Target, the RrmJ-type methyltransferase domain of Drosophila melanogaster cap-specific mRNA (nucleoside-2'-O-)-methyltransferase 1: IFLNRAAVKMANIDSMCNFMFTNPRDPAGQTLVAPDELLYFTDMCAGPGGFSEYVLYRKSWEAKGFGFTLRGANDFKLEKFFAASPESFDTFYGVKEDGNIFDESNQDSLNEYIRMHTPQGVHFAMADGGFSVEGQKNIQEILSKQLYLCQFLTALKILRPNGSFVCKVFDLFTPFSVGLVYLMYKCFQQIAIIKPNSSRPANSERYLVCKYKR

Starting nanobody, numbered sequentially along its chain: EVQLVESGGGVVQPGGSLRLSCAASGFTFPPEYMYWYRQAAGIERELIASISIEGRTYYVDSVKGRFTISRDNSENTMYLQMNSLRAEDTGLYYCAALVIDRVTENLYLVRFYWGQGTLVTVSS

This is the structural model for those sequences.
């Protein structure tokens, strides 16, 4: 039982994708996680951590997560994670210690930190394209395009070959949105969109899913 | 096989008009999104207009009011009506489509397709 709506949403998304995030496979159908390897994942800018809560609930001690988000009211709420512990989930705020994903040195230091634990990179990464950090509303509204770009670029840095990425998106017909989707189309073997059953209105939330990083 | 074939390019004087066509085949028309891009010499392709499956349109500021994107679903064809052409509109114009194929009830595979382009030259 999950205590967070985001955790329930991520459980449904993973299930709809045949558990591609918690049981990832390569294009040939072979498991991407070796028998004695942890499932490595990164949760970017998605405090308070509902997706990570789902992954850790499902995988327990068999997963290792790296959380990266701005410090503040909606930082990761580790005390609410059912299975959270220092061994299973690290919050990392970059070399500048502020969680600012716009700063390239923070992106690079996150990648270095991850590679110390898993030299090949993480099996999957997720980003919530719209910050839920209450104290950072102005930054999110003004810089939302730049936020998506930085989250996508960071995902490309930290993901292993055949790794996967999932992000909430809104529209695909502006120059910026098309550019982002095309970038990911070139970097992954498959791109998909998840449309929830209530998505008949044009403005329903959607998830861009990128599978099998090249 | 998916094909996007542009036509209607040519040489026109400043202030003139052209209508570009993009004939599509190999997928269910209309797709989720279709686009017009242009590429001037030595510059990367830029998106200039788009149309969604529901018929919603978008234009970059430099062409808004002068260019009109439209389509005819019975002919599987998208159009770009270009009016009040300027020298800076010179370039190779590409049609592109974002095609979404259903894999399951809630999961859709995304594919991009490009045409070969049609040349528009605006010169006096």
């Amino acid at each position: 039982i999950f205590l967070n709506r985001a955790a329930v949403k991520m459980a449904n998304i993973d299930s709809m994708c045949n558990f591609m995030f918690t049981n990832p496979r390569d294009p040939a159908g072979q498991t991407l996680v070796a028998p004695d390897e942890l499932l490595y994942f990164t949760d970017m800018c998605a405090g308070p951590g509902g997706f990570s809560e789902y992954v850790l609930y499902r995988k327990s001690w068999e997963a290792k997560g790296f959380g990266f988000t701005l410090r503040g009211a909606n930082d990761f709420k580790l005390e609410k994670f059912f299975a959270a512990s220092p061994e299973s989930f690290d919050t990392f705020y970059g070399v500048k210690e502020d969680g600012n994903i716009f700063d390239e040195s923070n992106q690079d230091s996150l990648n270095e930190y991850i590679r110390m634990h898993t030299p090949q990179g993480v099996h999957f990464a997720m980003a919530d394209g719209g910050f839920s950090v209450e104290g950072q509303k102005n930054i999110q509204e003004i810089l939302s395009k730049q936020l998506y770009l930085c989250q996508f670029l960071t995902a490309l840095k930290i993901l292993r070959p055949n790794g996967s990425f999932v992000c909430k998106v809104f529209d695909l017909f502006t120059p910026f949105s098309v550019g982002l989707v095309y970038l990911m189309y070139k970097c992954f073997q498959q791109i998909a969109i998840i449309k929830p059953n209530s998505s008949r209105p044009a403005n329903s939330e959607r998830y861009l899913v990128c599978k099998y990083k090249r | 096989e998916v094909q996007l074939v542009e036509s209607g390019g040519g040489v026109v004087q400043p202030g003139g008009s052209l209508r570009l066509s993009c004939a599509a085949s190999g997928f269910t028309f209309p797709p989720e999104y279709m686009y017009w891009y242009r590429q001037a010499a030595g510059i990367e392709r830029e998106l200039i207009a788009s149309i969604s499956i529901e018929g919603r349109t978008y234009y970059v500021d430099s062409v808004k009011g002068r260019f009109t994107i439209s389509r005819d679903n019975s002919e599987n064809t998208m159009y770009l009506q270009m009016n009040s052409l300027r020298a800076e509109d010179t370039g190779l114009y590409y049609c592109a489509a974002l095609v979404i194929d259903r894999v399951t009830e809630n999961l859709y595979l995304v594919r991009f397709y490009w045409g070969q382009g049609t040349l528009v030259t605006v010169s006096s």

All structures and outcomes here are computed predictions, and none was tested by experiment.

The first round tried E32Q in CDR1, and the takeaway was that predicted binding held steady. Neither glutamate nor its neutral counterpart glutamine kept a lasting contact with the target, which suggests that the charge contributed little in this pose. The starting nanobody remained the template, the best design so far and the basis for the next round.

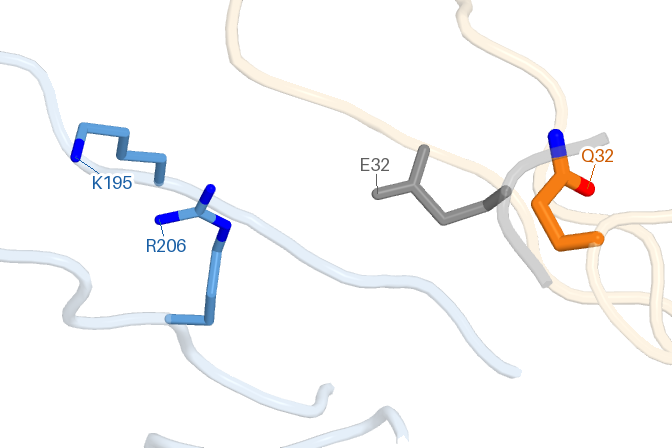
E32Q is shown with target K195 and R206, with the old side chain in gray, the new one in orange and target residues in blue. These views use one predicted model apiece and draw its polar contacts as dashes; the text follows the consensus of the predictions, so the two can differ.

With Y35I in place in CDR1, the binder was predicted to outbind the template. The smaller isoleucine lay against target V178, as tyrosine had. Nearby, binder Y33 left target L172, reached V178 and hydrogen-bonded to the F173 backbone, while binder E32 also met F173. The gain may have come from this resettling of the loop more than from the isoleucine's own contact. Y35I was carried forward.

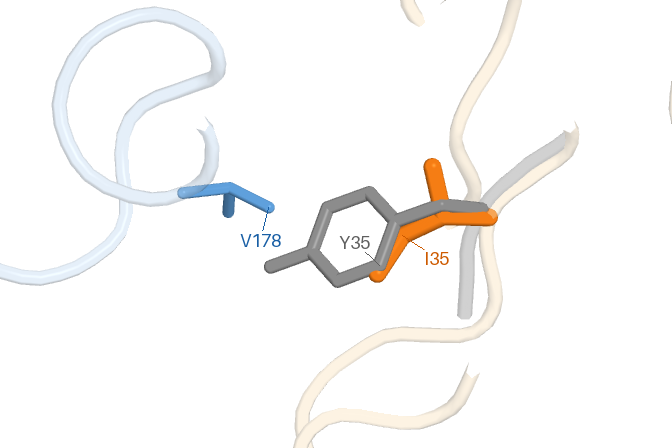
Y35I is shown with target V178, the old binder superimposed on the new pose.

In the next round, E32M+V110L was predicted to leave binding about unchanged. Methionine touched target F173, as glutamate had. In CDR3, leucine kept valine's backbone hydrogen bond to target I191 and its packing along the I191–I193 strand, and also reached helix residue V181. The site seemed to have room for a larger aliphatic side chain, but the pair was not retained.

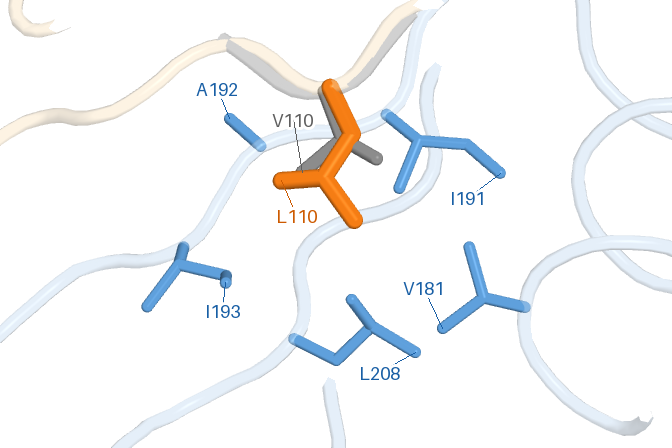
V110L is shown with target V181, I191, A192, I193 and L208.

After V99T+I100L in CDR3, the modelled binder likely bound tighter. Position 99 had no persistent target contact as valine or threonine, and position 100 rested on target F173 before and after. Elsewhere, binder L47 gained target P175 and binder F112 gained V178 and V181, while the losses included a salt bridge from binder E44 to target K186. An indirect effect on how CDR3 sat is plausible, though neither substitution can be credited alone. Both entered the template.

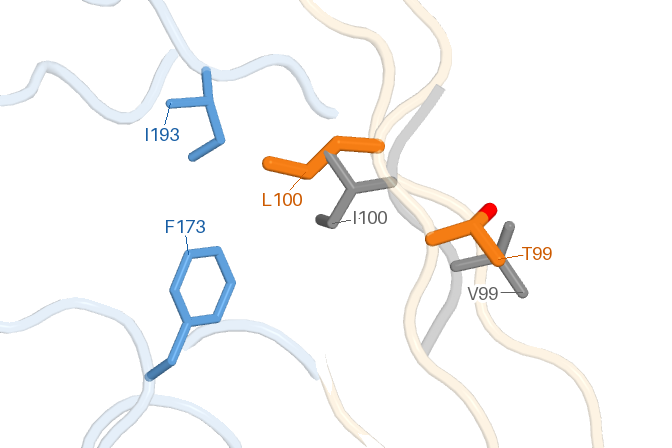
V99T+I100L is shown with target F173 and I193.

Once V103E+R111P was introduced into CDR3, the binder was expected to hold the target more loosely. Position 103 made no steady contact in either form, and position 111 only grazed target Y185. However, binder F112 lost its backbone hydrogen bond to Y185, and binder L107 came off target I194. Proline may have constrained the neighboring backbone, or the shift toward negative charge may have mattered. The pair was dropped.

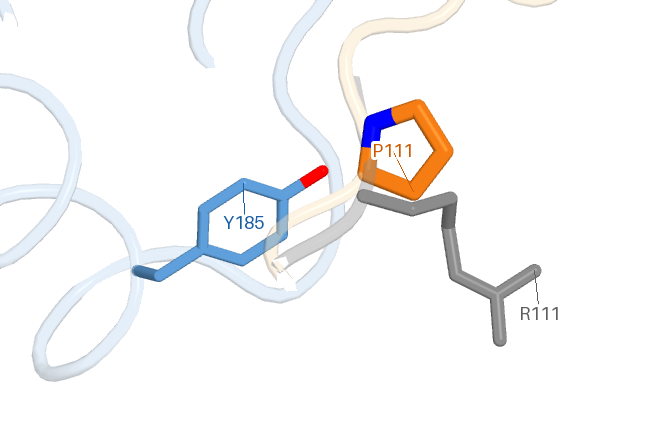
R111P is shown with target Y185.

When the binder underwent L107H+R111M, also in CDR3, its complex was predicted to form less readily. Histidine still met target I194, although its polar ring may suit that hydrophobic partner less well than leucine. Methionine, like arginine, only brushed target Y185, and binder F112 again lost its backbone bond there. This round and the previous one both removed R111, hinting at a role its contacts did not reveal, but neither isolated it. The template stood.

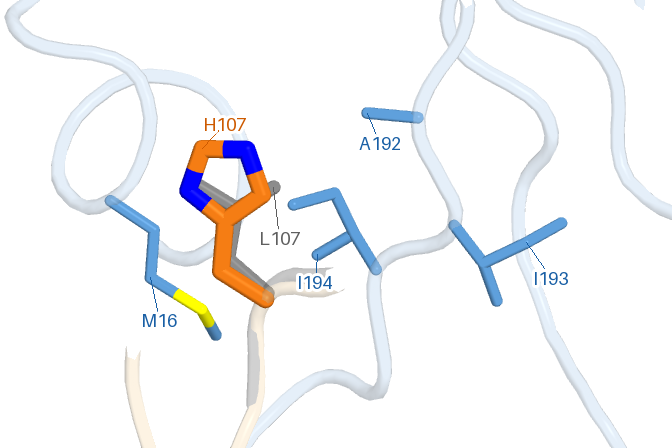
L107H is shown with target M16, A192, I193 and I194.

For Y58L+V110I, the takeaway was little change in computed binding. In CDR2, leucine touched target F173, T174 and P175, where tyrosine had touched only P175. Isoleucine at 110 preserved the strand contacts and added target V181. Binder F112 lost target V178 and its backbone bond to Y185, so losing that bond did not always bring a net penalty. Neither substitution was kept.

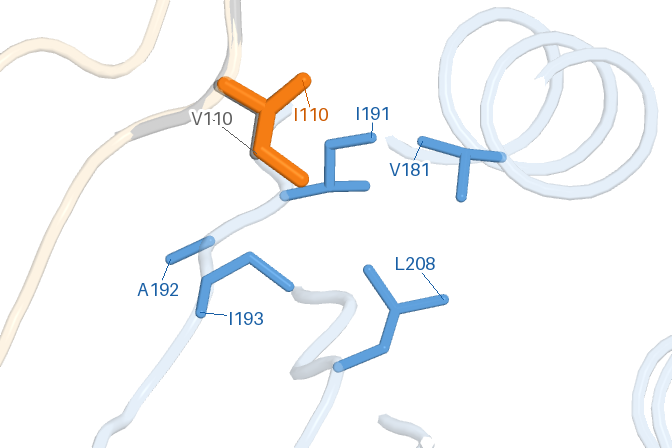
V110I is shown with target V181, I191, A192, I193 and L208.

With L100F in place, the binder appeared to match the template in predicted affinity. Leucine had leaned on target F173, whereas phenylalanine lay against L172 and I193. The larger ring seemed to exchange one hydrophobic contact for others of similar worth, and L100 stayed.

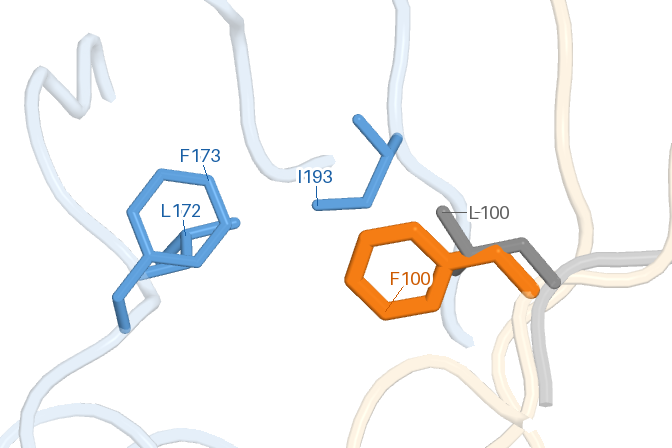
L100F is shown with target L172, F173 and I193.

In the calculations, L100F+Y108F left binding about where it was. This time F100 contacted target F173 and I193. Further along CDR3, position 108 kept its backbone hydrogen bond to target I193, as is reasonable for a bond that does not involve the tyrosine hydroxyl. The template was unchanged.

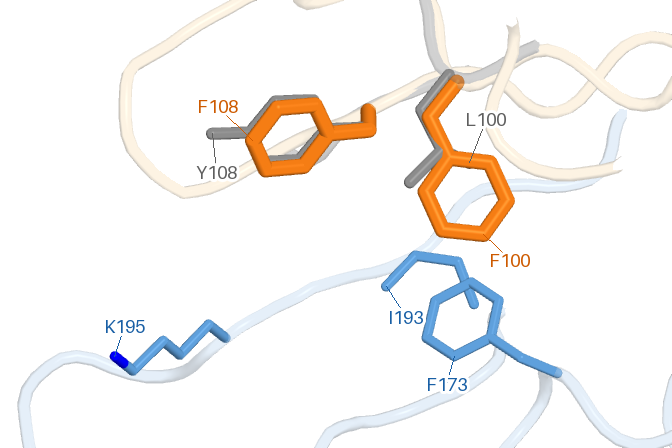
L100F+Y108F is shown with target F173, I193 and K195.

After Y58F in CDR2, the modelled binder likely bound as before. Both rings sat against target P175. Aromatic faces pack well on proline, and the result suggests that the hydroxyl added little here. The template kept Y58.

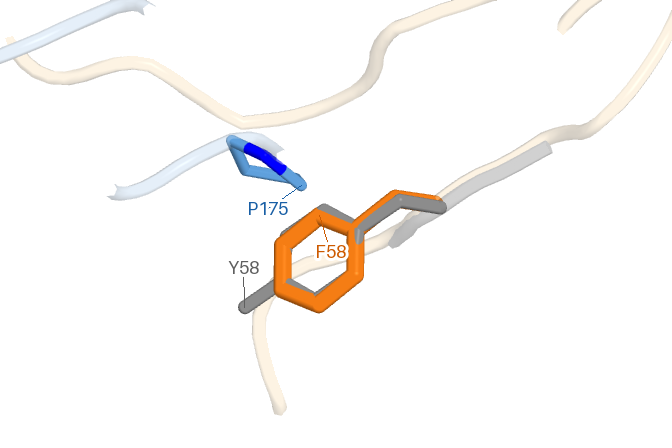
Y58F is shown with target P175.

Once F112W was made in CDR3, the binder was expected to hold the target about as well as before. Tryptophan retained helix residues V178, Y182 and Y185 on the target, but gave up V181 and the backbone bond to Y185. Meanwhile, binder Y33 gained packing and a hydrogen bond with target L172. The extra bulk brought no clear benefit, and F112 remained.

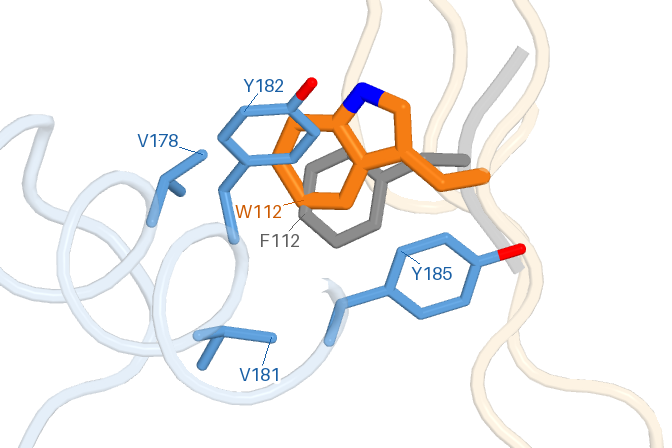
F112W is shown with target V178, V181, Y182 and Y185.

When the binder underwent I35Y+E54D, its complex was predicted to form more readily. Isoleucine had by now only skimmed target V178. The restored tyrosine packed against it and hydrogen-bonded to the target L172 backbone, a bond absent from the starting design. Binder E32 traded target F173 for a salt bridge with R206. Position 54 in CDR2 had no stable contact before or after, though an indirect contribution cannot be excluded. Since removing Y35 had helped earlier, its value may depend on the surrounding residues. This pair became part of the template.

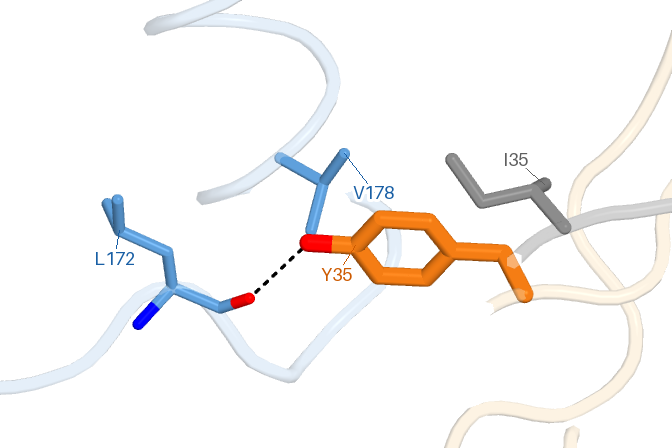
I35Y is shown with target L172 and V178.

The takeaway for Y108F+V110I was that predicted binding stayed level. Position 108 kept its backbone bond to target I193 and its packing on K195, while position 110 kept its bond to I191 and its packing along the strand. Backbone pairing appeared to tolerate these conservative changes. New contacts elsewhere, including those of binder E105 with target S198, brought no evident gain, and the pair was set aside.

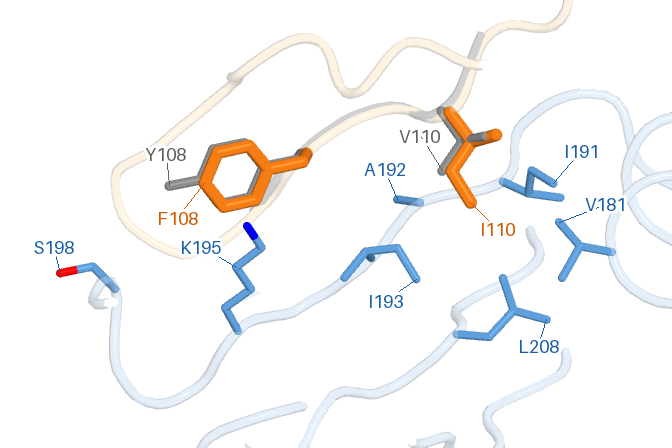
Y108F+V110I is shown with target V181, I191, A192, I193, K195 and S198.

With Y33W+S52Y in place, the binder probably fell short of the template in predicted binding. In CDR1, Y33 had hydrogen-bonded to target D171 and the L172 backbone. Tryptophan still packed on that loop but made neither bond. In CDR2, tyrosine at 52 kept serine's contact with target F173 and added hydrogen bonds to the A202 backbone and R206, while binder R56 lost its salt bridge to target D171. The larger side chains may have disrupted the polar contacts around D171, though their effects were not separated. Neither was adopted.

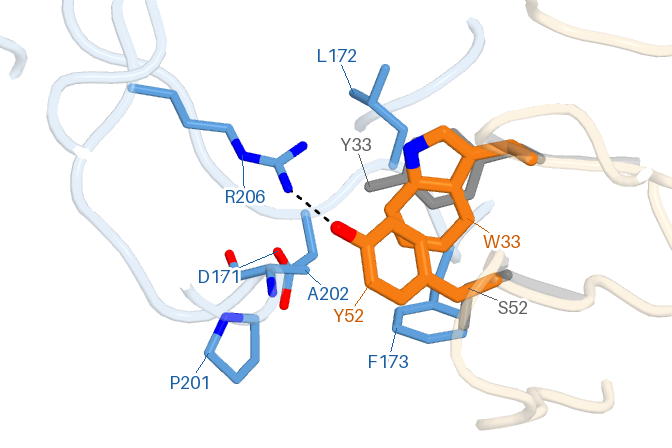
Y33W+S52Y is shown with target D171, L172, F173, P201, A202 and R206.

In the following round, Y33G+Y58Q was predicted to weaken binding. Glycine lost all of the tyrosine's hydrogen bonds and packing with target D171–F173. Glutamine at 58 reached only target P175, where tyrosine had by then covered F173 and T174 too. The salt bridge from binder E32 to target R206 also disappeared. Stripping both rings from this loop was the likely cause, although the cost of each is unknown. The pair was discarded.

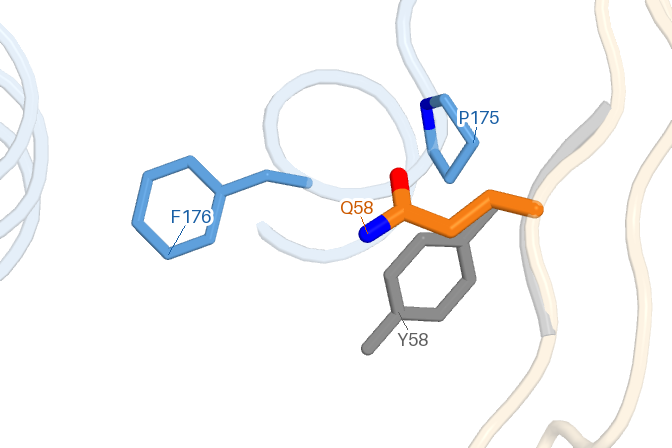
Y58Q is shown with target P175 and F176, the old binder superimposed on the new pose.

The best design overall was the template reached with I35Y+E54D: EVQLVESGGGVVQPGGSLRLSCAASGFTFPPEYMYWYRQAAGIERELIASISIDGRTYYVDSVKGRFTISRDNSENTMYLQMNSLRAEDTGLYYCAALTLDRVTENLYLVRFYWGQGTLVTVSS

It differed from the start by E54D+V99T+I100L, since position 35 had returned to tyrosine. Its predicted binding was far better than the starting nanobody's, and its interface was modelled with moderate confidence. Of the changed residues only L100 steadily touched the target, at I193, so much of the gain may have been indirect.

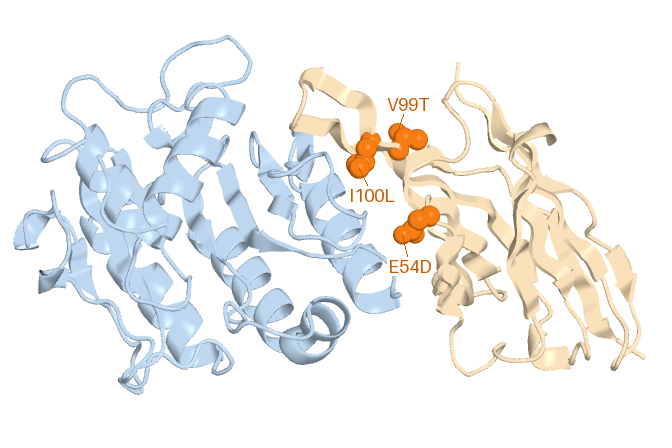
The final complex is shown with the target in pale blue, the binder in pale orange and the side chains that differ from the start as orange spheres.

The predictions favored a binder whose CDR3 paired with the target's strand and the loop just beyond it, with the backbones of binder N106, Y108 and V110 bonding to target K195, I193 and I191, respectively. Hydrophobic side chains suited this region: valine, leucine or isoleucine at 110, tyrosine or phenylalanine at 108, and leucine or phenylalanine at 100. On the target's V178–Y185 helix, aromatic F112 and framework W114 supplied most of the binder's packing. Enlarging positions 100, 110 or 112 gave no clear advantage.

At the target's D171–P175 loop, the predictions favored rings combined with polar groups. Binder Y33 and Y35 both packed and hydrogen-bonded, although the preference at 35 seemed to depend on context, and position 58 accepted tyrosine, phenylalanine or leucine. Salt bridges ran from binder R56 to target D171 and from binder E32 to nearby target R206. The changes to avoid were all seen in pairs: removing Y33 while making 58 polar, replacing R111 alongside V103E or L107H, and probably enlarging 33 and 52 together.